# Minibinder design against Enterococcus pseudoavium Spx

The target was the transcriptional regulator Spx from Enterococcus pseudoavium.

Target sequence: MIKLYGSASCNSCRKAQAWLEAQEVNFEARDIIINPLAQQDLADLLALTETGTEEIIATRSKVYHKFTIDFNELSLEELTEVITDNPGLLKRPIITDGVNLQIGYNEAELQQFVAETEESKQSPGILYYWELEQESLV

Starting binder sequence: QSEEEAERLLLRIFFRMVRKNGLDPEEAYARFRERFAERLGDSESFPSPGFFFRFLREFIREEKAKQ

Predicted structure:
Amino acid sequence: MIKLYGSASCNSCRKAQAWLEAQEVNFEARDIIINPLAQQDLADLLALTETGTEEIIATRSKVYHKFTIDFNELSLEELTEVITDNPGLLKRPIITDGVNLQIGYNEAELQQFVAETEESKQSPGILYYWELEQESLV
Amino acid sequence: QSEEEAERLLLRIFFRMVRKNGLDPEEAYARFRERFAERLGDSESFPSPGFFFRFLREFIREEKAKQ
Repeated sequence: MIKLYGSASCNSCRKAQAWLEAQEVNFEARDIIINPLAQQDLADLLALTETGTEEIIATRSKVYHKFTIDFNELSLEELTEVITDNPGLLKRPIITDGVNLQIGYNEAELQQFVAETEESKQSPGILYYWELEQESLV
Repeated sequence: QSEEEAERLLLRIFFRMVRKNGLDPEEAYARFRERFAERLGDSESFPSPGFFFRFLREFIREEKAKQ
């Protein structure tokens, strides 16, 4: 399952979501302001990075520059809390399928998710919905 | 708990990075544990993900230079 982490105010997030929708692949969008990352969600993302915390933190953001701490010194718990309190610290969008990780909107790199999800373009959810409609008419 | 999640994270990162860089996981783990214990000294707290990544990348760079 492809997951897109973003926010409503993020233009690049909207571009990434529109791109995925145009490819007709299955994905789940999550607004990190409405549904903040749990500690395990952050752990799962960090486990896919090459350089860790610095790879996912928006060091060029205005919110980042209000801090005087070294984010690399924050524990997993502390990092989760500070991102929850300050969602702008997290780079957006983040796209993952649990194996691959992409940070930011890059159409050429997003192709990696299309090739891996080609078989899931079938619409089994349409068949499932039809079955539920039949049962409820009984 | 929180510490178990942090430990599992560090182990997942270690094995992924070591395999990606062509090192033998079992041999690398034994050497890494020794050097990591020396770096931590008497600290019983788990390291931050950021510190761990920097230390691991340095370890891998040095291990590859020996090959």

All structures and effects described here are computed predictions, and none was measured experimentally.

## 1. R16W+M17L

Both swaps were in binder helix 1. R16 hydrogen-bonded to the backbone of target A47 and T49, lay against L48 and formed a salt bridge with E50, while M17 only grazed target T49 and E50.

The mutant was predicted to associate far less readily than the starting design and was dropped. It could not be placed reliably on the target. Tryptophan lacks arginine's charge and multiple hydrogen-bond donors, a plausible cause, although the swaps were not separated.

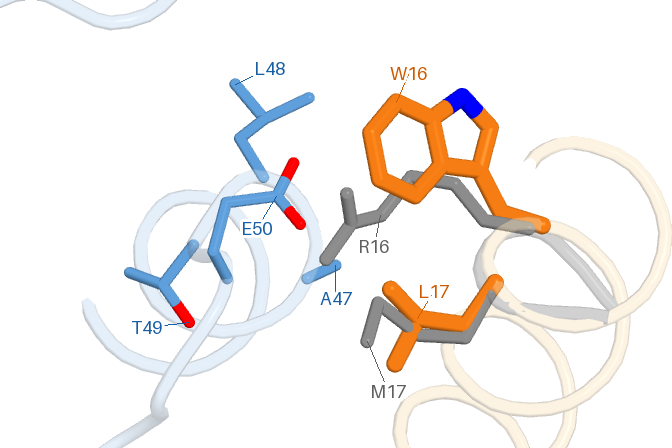
R16W+M17L laid onto the earlier design's pose near target A47, L48, T49 and E50, with old side chains gray, new ones orange and target residues blue. The close-ups each come from a single predicted structure, whose polar contacts are dashed; some don't hold up in repeat predictions, and the text doesn't count them.

## 2. M17L+E38R

Binder M17 sat at the fringe of target T49 and E50, and E38, in helix 2, had no lasting target contact.

The predicted binding verdict was favorable, and this became the best design so far. L17 settled against target E50 and R38 stayed uninvolved, while binder S48 lost contact with target L74 and binder F51 lost its backbone bond to target N72. Leucine's fit may have helped, but neither swap can be credited alone. Its tolerance here pointed to R16W as the problem in mutant 1.

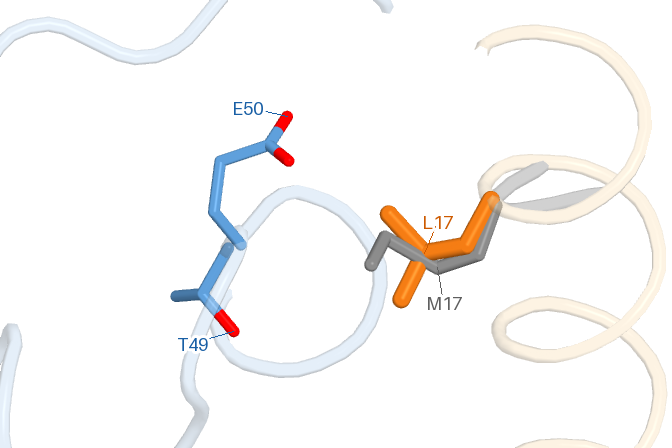
M17L beside target T49 and E50, with the old binder laid onto the new pose.

## 3. F15H+R16N

In helix 1, F15 had no consistent target contact. R16 bonded to the backbone of target A47, L48 and T49 and paired with E50.

The pair was modelled as destabilizing for binding and was discarded. H15 made no lasting contact, N16 kept only the bond to target A47, and binder K20 no longer rested against target E50. Asparagine is probably too short to span this stretch, and it has no charge to offer the glutamate.

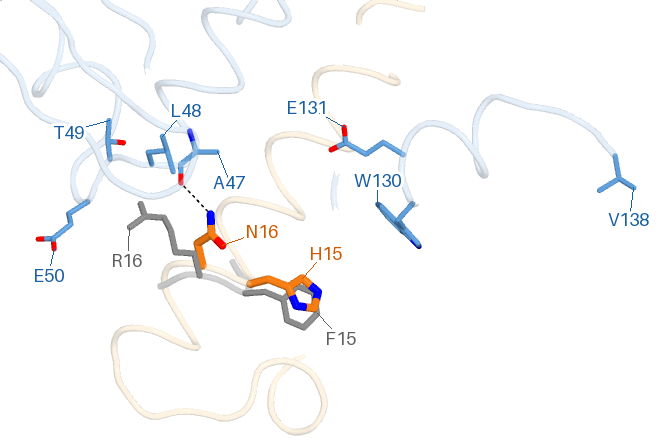
F15H+R16N with target residues including A47, L48, T49 and E50.

## 4. E5I

E5, early in helix 1, lay against target Q39 and Q40 and hydrogen-bonded to both.

Predicted affinity improved after E5I, making this the best design so far. I5 gave up the hydrogen bonds but stayed against both glutamines and reached target L76. Binder A6 also met that leucine, and the backbone of binder S2 bonded to target Q39. Covering a nonpolar patch was apparently worth more than the exposed polar bonds.

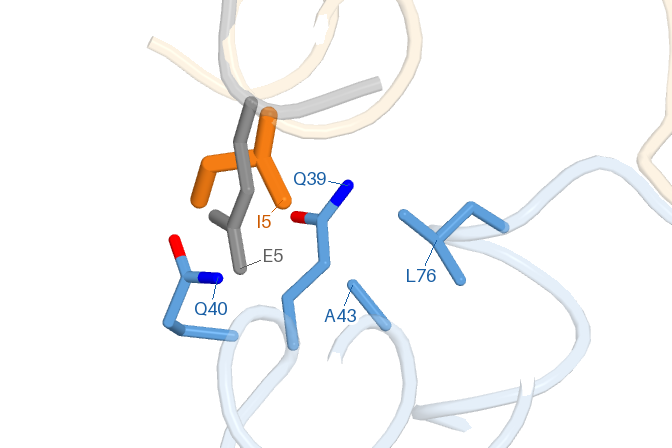
E5I with target Q39, Q40, A43 and L76.

## 5. I5Y

The newly introduced I5 touched target Q39, Q40 and L76.

I5Y was predicted to destabilize the complex severely, so isoleucine stayed. Y5 lay against target Q40 and A43 and bonded to the Q40 backbone, and binder I13 gained contact with target A47. However, binder positions 5, 6 and 9 all lost target L76. The long ring probably kept the helix from seating on that leucine.

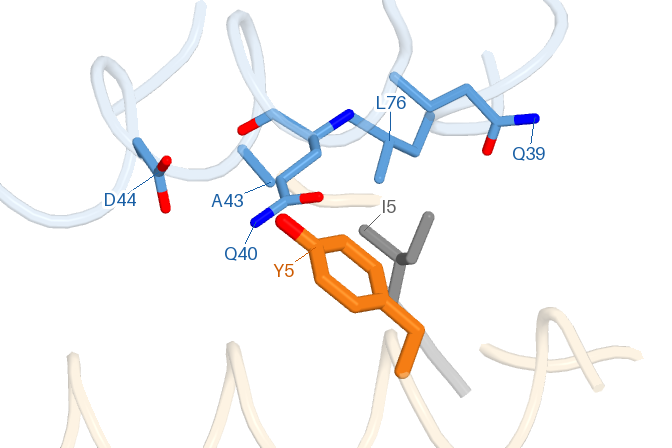
I5Y with target Q39, Q40, A43, D44 and L76.

## 6. E7A+P25L+P49L

E7, in helix 1, brushed target L137, and P25, in helix 2, had no regular partner. P49, in helix 3, rested on target L46, S75 and L76.

This mutant was expected to associate less readily than the best design so far and was set aside. A7 remained marginal, L25 met target Y129, and L49 added target T53, L79 and a backbone bond to L74. But the binder shifted, and its L9, R16 and K20 lost packing with target L76, L48 and E50, respectively. Those losses may have outweighed the gains, with no single swap clearly responsible.

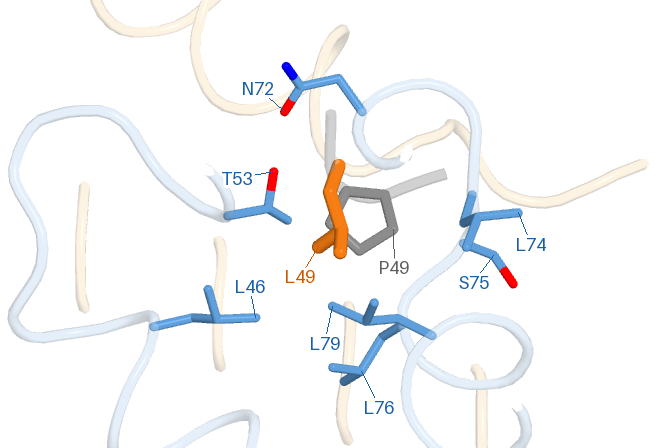
P49L with target L46, T53, L74, S75, L76 and L79.

## 7. L9M+I13M+D24Q

In helix 1, L9 sat among target A43, L46, A47 and L76, and I13 lightly touched target L46 and A47. The loop residue D24 had no stable contact.

The computed verdict on binding was strongly unfavorable, and the mutant was rejected. No dependable binding arrangement emerged. Two longer side chains on one helix face might have crowded the site, but this mutant alone could not assign the cause.

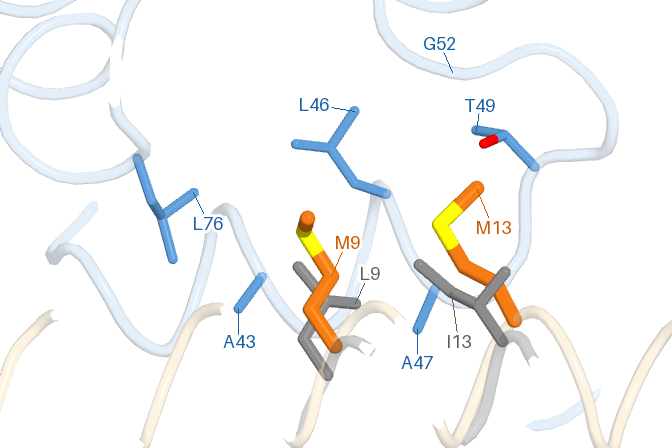
L9M+I13M with target residues including A43, L46, A47 and L76.

## 8. F53L

F53, in binder helix 3, covered the target loop at E50, T51 and G52.

The swap was predicted to be destabilizing for binding, and F53 was retained. L53 still touched target T51 and G52 but lost E50. A flat phenyl ring likely covers this glycine-containing loop better than a smaller, branched side chain.

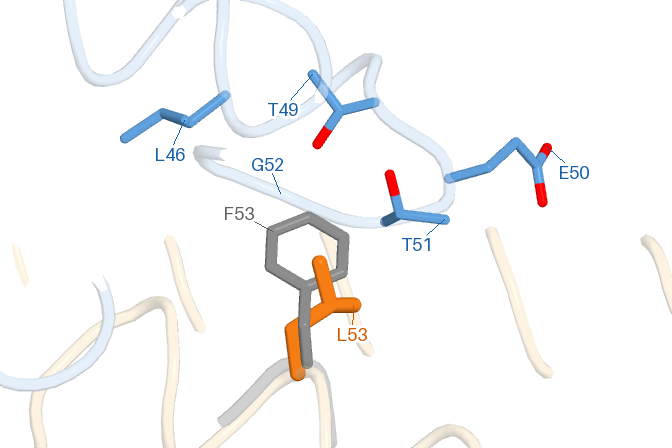
F53L with target L46, T49, E50, T51 and G52.

## 9. I13N

Binder I13 made only glancing contact with target L46 and A47.

Modelled affinity fell sharply after I13N, which was not kept. N13 touched target A47 and bonded to the backbone of A47 and T49, yet binder L9 lost target L76, binder F53 lost target E50, and a bond from binder S2 to target Q39 disappeared. The new hydrogen bonds may not have repaid the cost of burying an amide and disturbing the surrounding fit.

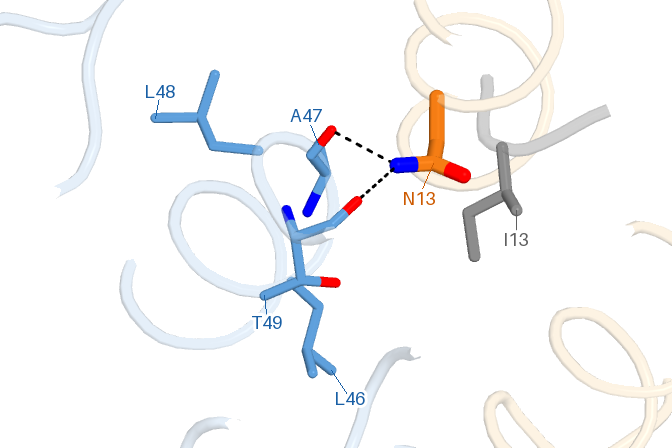
I13N with target L46, A47, L48 and T49.

## 10. R8P

R8 sat within helix 1 and had no persistent target contact.

R8P was predicted to destabilize the complex greatly and was abandoned. The binder had no trustworthy placement on the target. Proline lacks the backbone NH that a helix needs, so it probably distorted the helix carrying much of the interface.

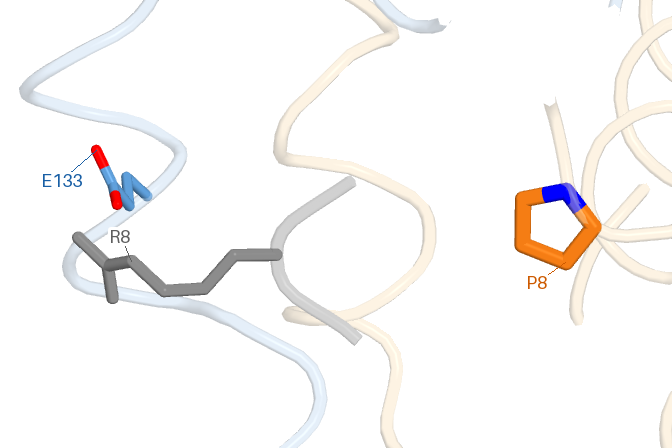
R8P laid onto the earlier design's pose near target E133.

## 11. F53W

Binder F53 again started out against target E50, T51 and G52.

The tryptophan mutant was predicted to associate much less readily, so phenylalanine remained. W53 touched the same residues, and the contacts therefore did not explain the drop. Together with F53L, this suggested a narrow preference for size and shape.

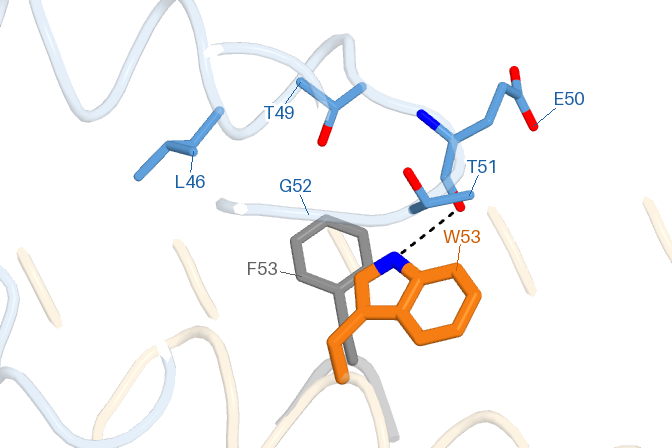
F53W with target L46, T49, E50, T51 and G52.

## 12. E26L

E26, in helix 2, had no sustained contact with the target.

For E26L, the predicted binding verdict was heavily unfavorable, and the swap was dropped. No reliable complex was obtained. The contacts offered no explanation, though replacing a charge with a greasy side chain may have upset the binder's own surface.

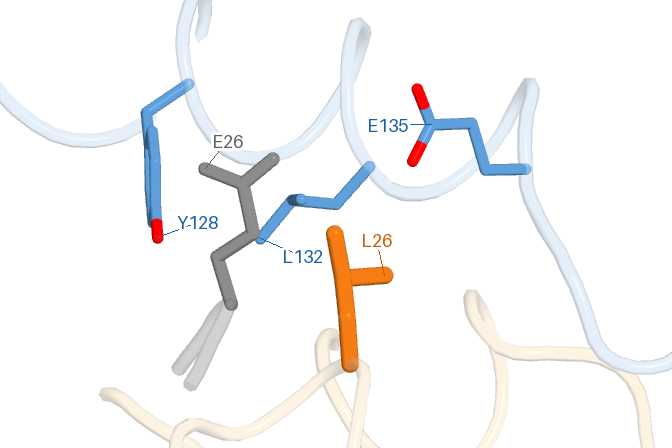
E26L laid onto the earlier design's pose near target Y128, L132 and E135.

## 13. E7V+F15Y

Both positions were in helix 1. E7 skimmed target L137, and F15 now lay against target Y129.

The pair was modelled as roughly neutral for binding and was not carried forward. Neither V7 nor Y15 held a target contact, which suggested that these touches near the target's C-terminus contributed little.

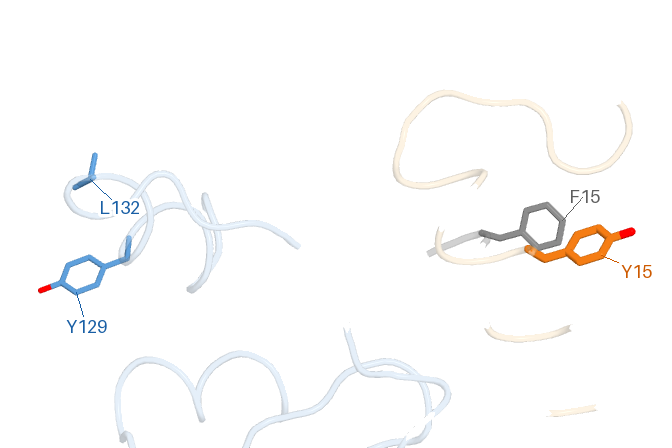
F15Y with target Y129 and L132.

## 14. L9M

Binder L9 occupied the patch formed by target A43, L46, A47 and L76.

Predicted affinity improved with L9M alone, giving a new best design so far. M9 kept target A43, L46 and L76, while binder I13 took up target A47 and binder E7 bonded to the target L137 backbone. Flexible methionine may have fitted the patch more comfortably. The result for mutant 7 thus probably came from I13M, D24Q or the combination.

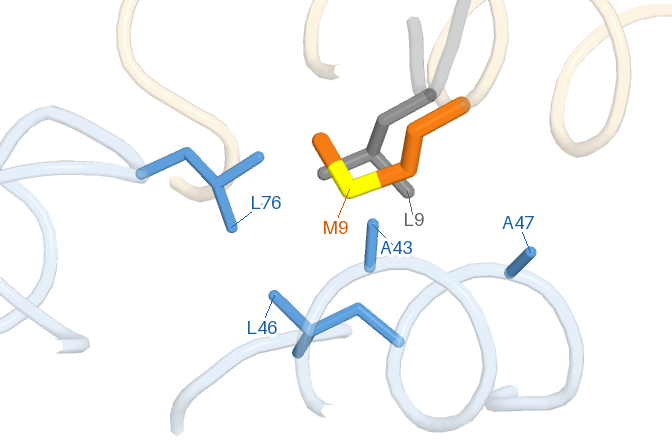
L9M with target A43, L46, A47 and L76.

## 15. S2H+E7F+R33H

In helix 1, S2 hydrogen-bonded to target Q39, and E7 to target S136 and the L137 backbone. R33, in helix 2, formed a salt bridge with target E135.

These swaps were predicted to destabilize the complex and were discarded. H2 kept the bonds to target Q39, F7 merely leaned on target L137, and H33 lost the salt bridge. Binder A6 also left target L76, and binder L11 and Y29 left target L137. The lost polar links and packing may both have contributed.

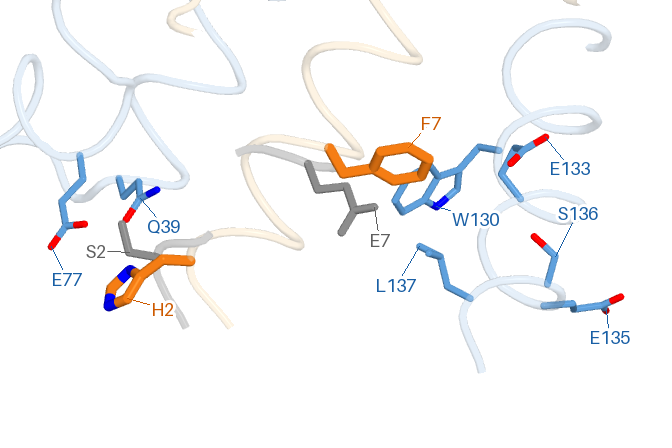
S2H+E7F with target residues including Q39, E135, S136 and L137.

## 16. P49V

Binder P49, at the start of helix 3, touched target L46, S75 and L76.

The valine mutant was predicted to associate more readily and became the best design so far. V49 contacted target L46, L76 and L79 and made a backbone bond to L74. Binder G50 bonded to the target N72 backbone, although binder E7 lost some contacts. Replacing proline frees a backbone NH, which likely helped. Leucine had made the same bond to target L74 in mutant 6, where its greater bulk or the accompanying swaps may have cancelled the benefit.

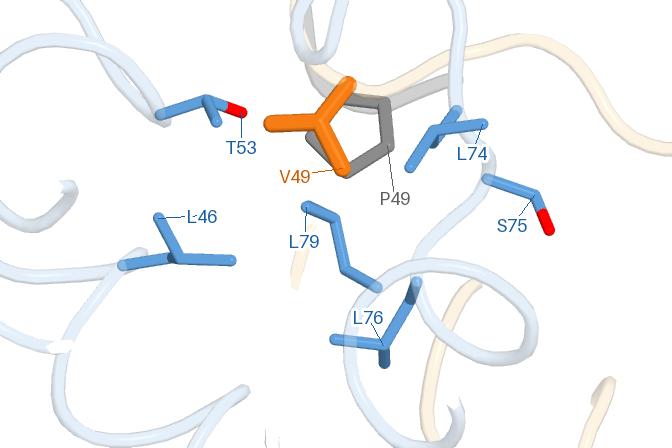
P49V with target L46, T53, L74, S75, L76 and L79.

## 17. S48P

S48, in the loop before helix 3, bonded to the target N72 backbone and touched target E73 and L74.

The computed binding verdict was unfavorable, and serine stayed. P48 kept only target E73. Binder V49 gained target T53, while binder P47 lost target V138. Proline cannot donate a hydrogen bond, which probably cost the loop its hold on target N72.

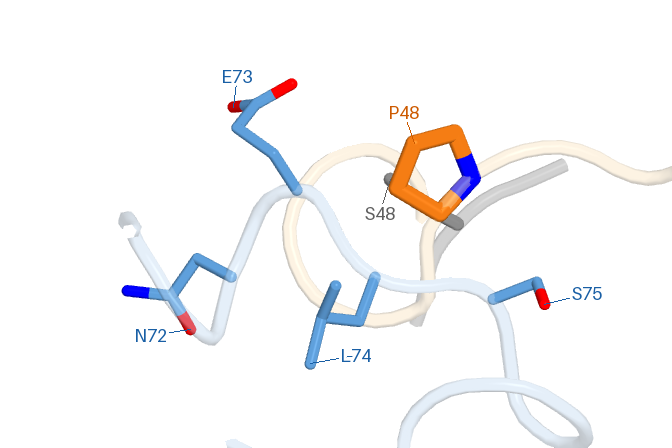
S48P with target N72, E73, L74 and S75.

## 18. F46P

F46, in the same binder loop, rested against the target's last residue, V138.

The swap was predicted to be about neutral for binding and was not adopted. The binder shifted, P46 met target S75, and binder P47 also lost target V138. Contact with the target's terminus seemed replaceable.

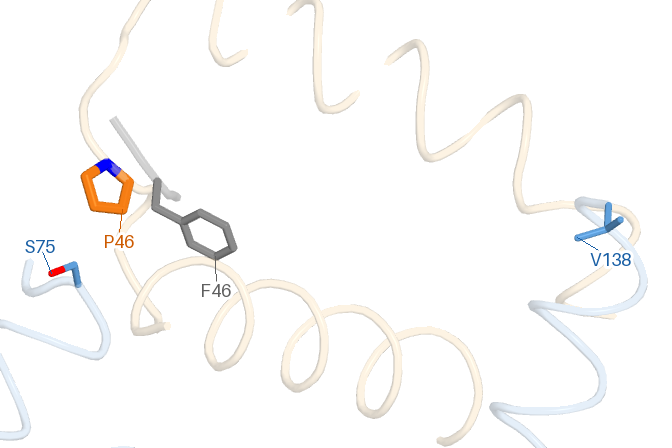
F46P with target S75 and V138.

## 19. I13A+F14Y+F55V

Binder I13 touched target A47. F14 in helix 1 and F55 in helix 3 had no steady partners on the target.

Predicted affinity improved, and all three swaps were kept. A13 only grazed target A47, and Y14 and V55 stayed off the target. Binder M9 picked up target A47 and binder Y29 and R33 gained contacts with target E135, while binder R16 lost its bond to target A47. A smaller residue at 13 may have eased the fit, but changes in the binder's own packing could equally have been responsible.

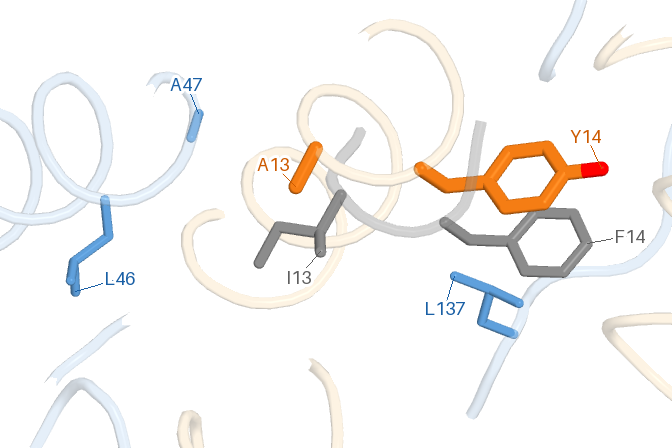
I13A+F14Y with target L46, A47 and L137.

## Final design

Mutant 19 was the best overall, carrying E5I+M9's parent swap L9M along with I13A+F14Y+M17L+E38R+P49V+F55V. It was predicted to bind far better than the starting design, with a confidently modelled interface.

Final binder sequence: QSEEIAERMLLRAYFRLVRKNGLDPEEAYARFRERFARRLGDSESFPSVGFFFRVLREFIREEKAKQ

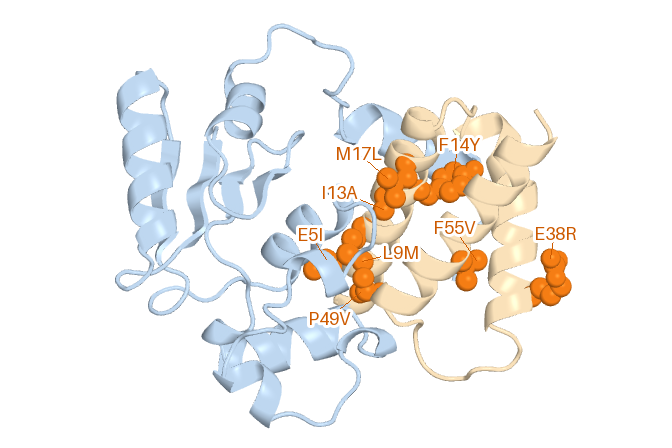
The whole final complex, with the target pale blue, the binder pale orange and side chains that differ from the start as orange spheres.

## What the predictions favor

The predictions favor nonpolar, non-aromatic side chains on the target patch around L46 and L76: isoleucine at binder position 5, methionine at 9 and valine at 49. Each won as a single swap. Beside this patch, they favor hydrogen bonding to the backbone of target N72 and L74, through serine at binder 48 and free backbone groups at 49 and 50.

The acidic edge of the site suited long, positive side chains, with binder R12 paired to target D44 and binder R16 and K20 to target E50. R16 also bonded to the neighboring target backbone. Phenylalanine at binder 53 covered target E50 to G52 and fared better than leucine or tryptophan. Alanine at binder 13 and leucine at 17 were accepted, though only alongside other swaps.

The target's C-terminal stretch, L127 to V138, met binder residues including L11, F15, Y29 and R33 in the final model. Contacts there came and went between designs and are a less certain guide.

The predictions argue against tyrosine at binder 5, asparagine at 13, leucine at 26, proline at 8 or 48, and probably any loss of R16. New hydrogen bonds did not help when they came at the expense of packing around target L76.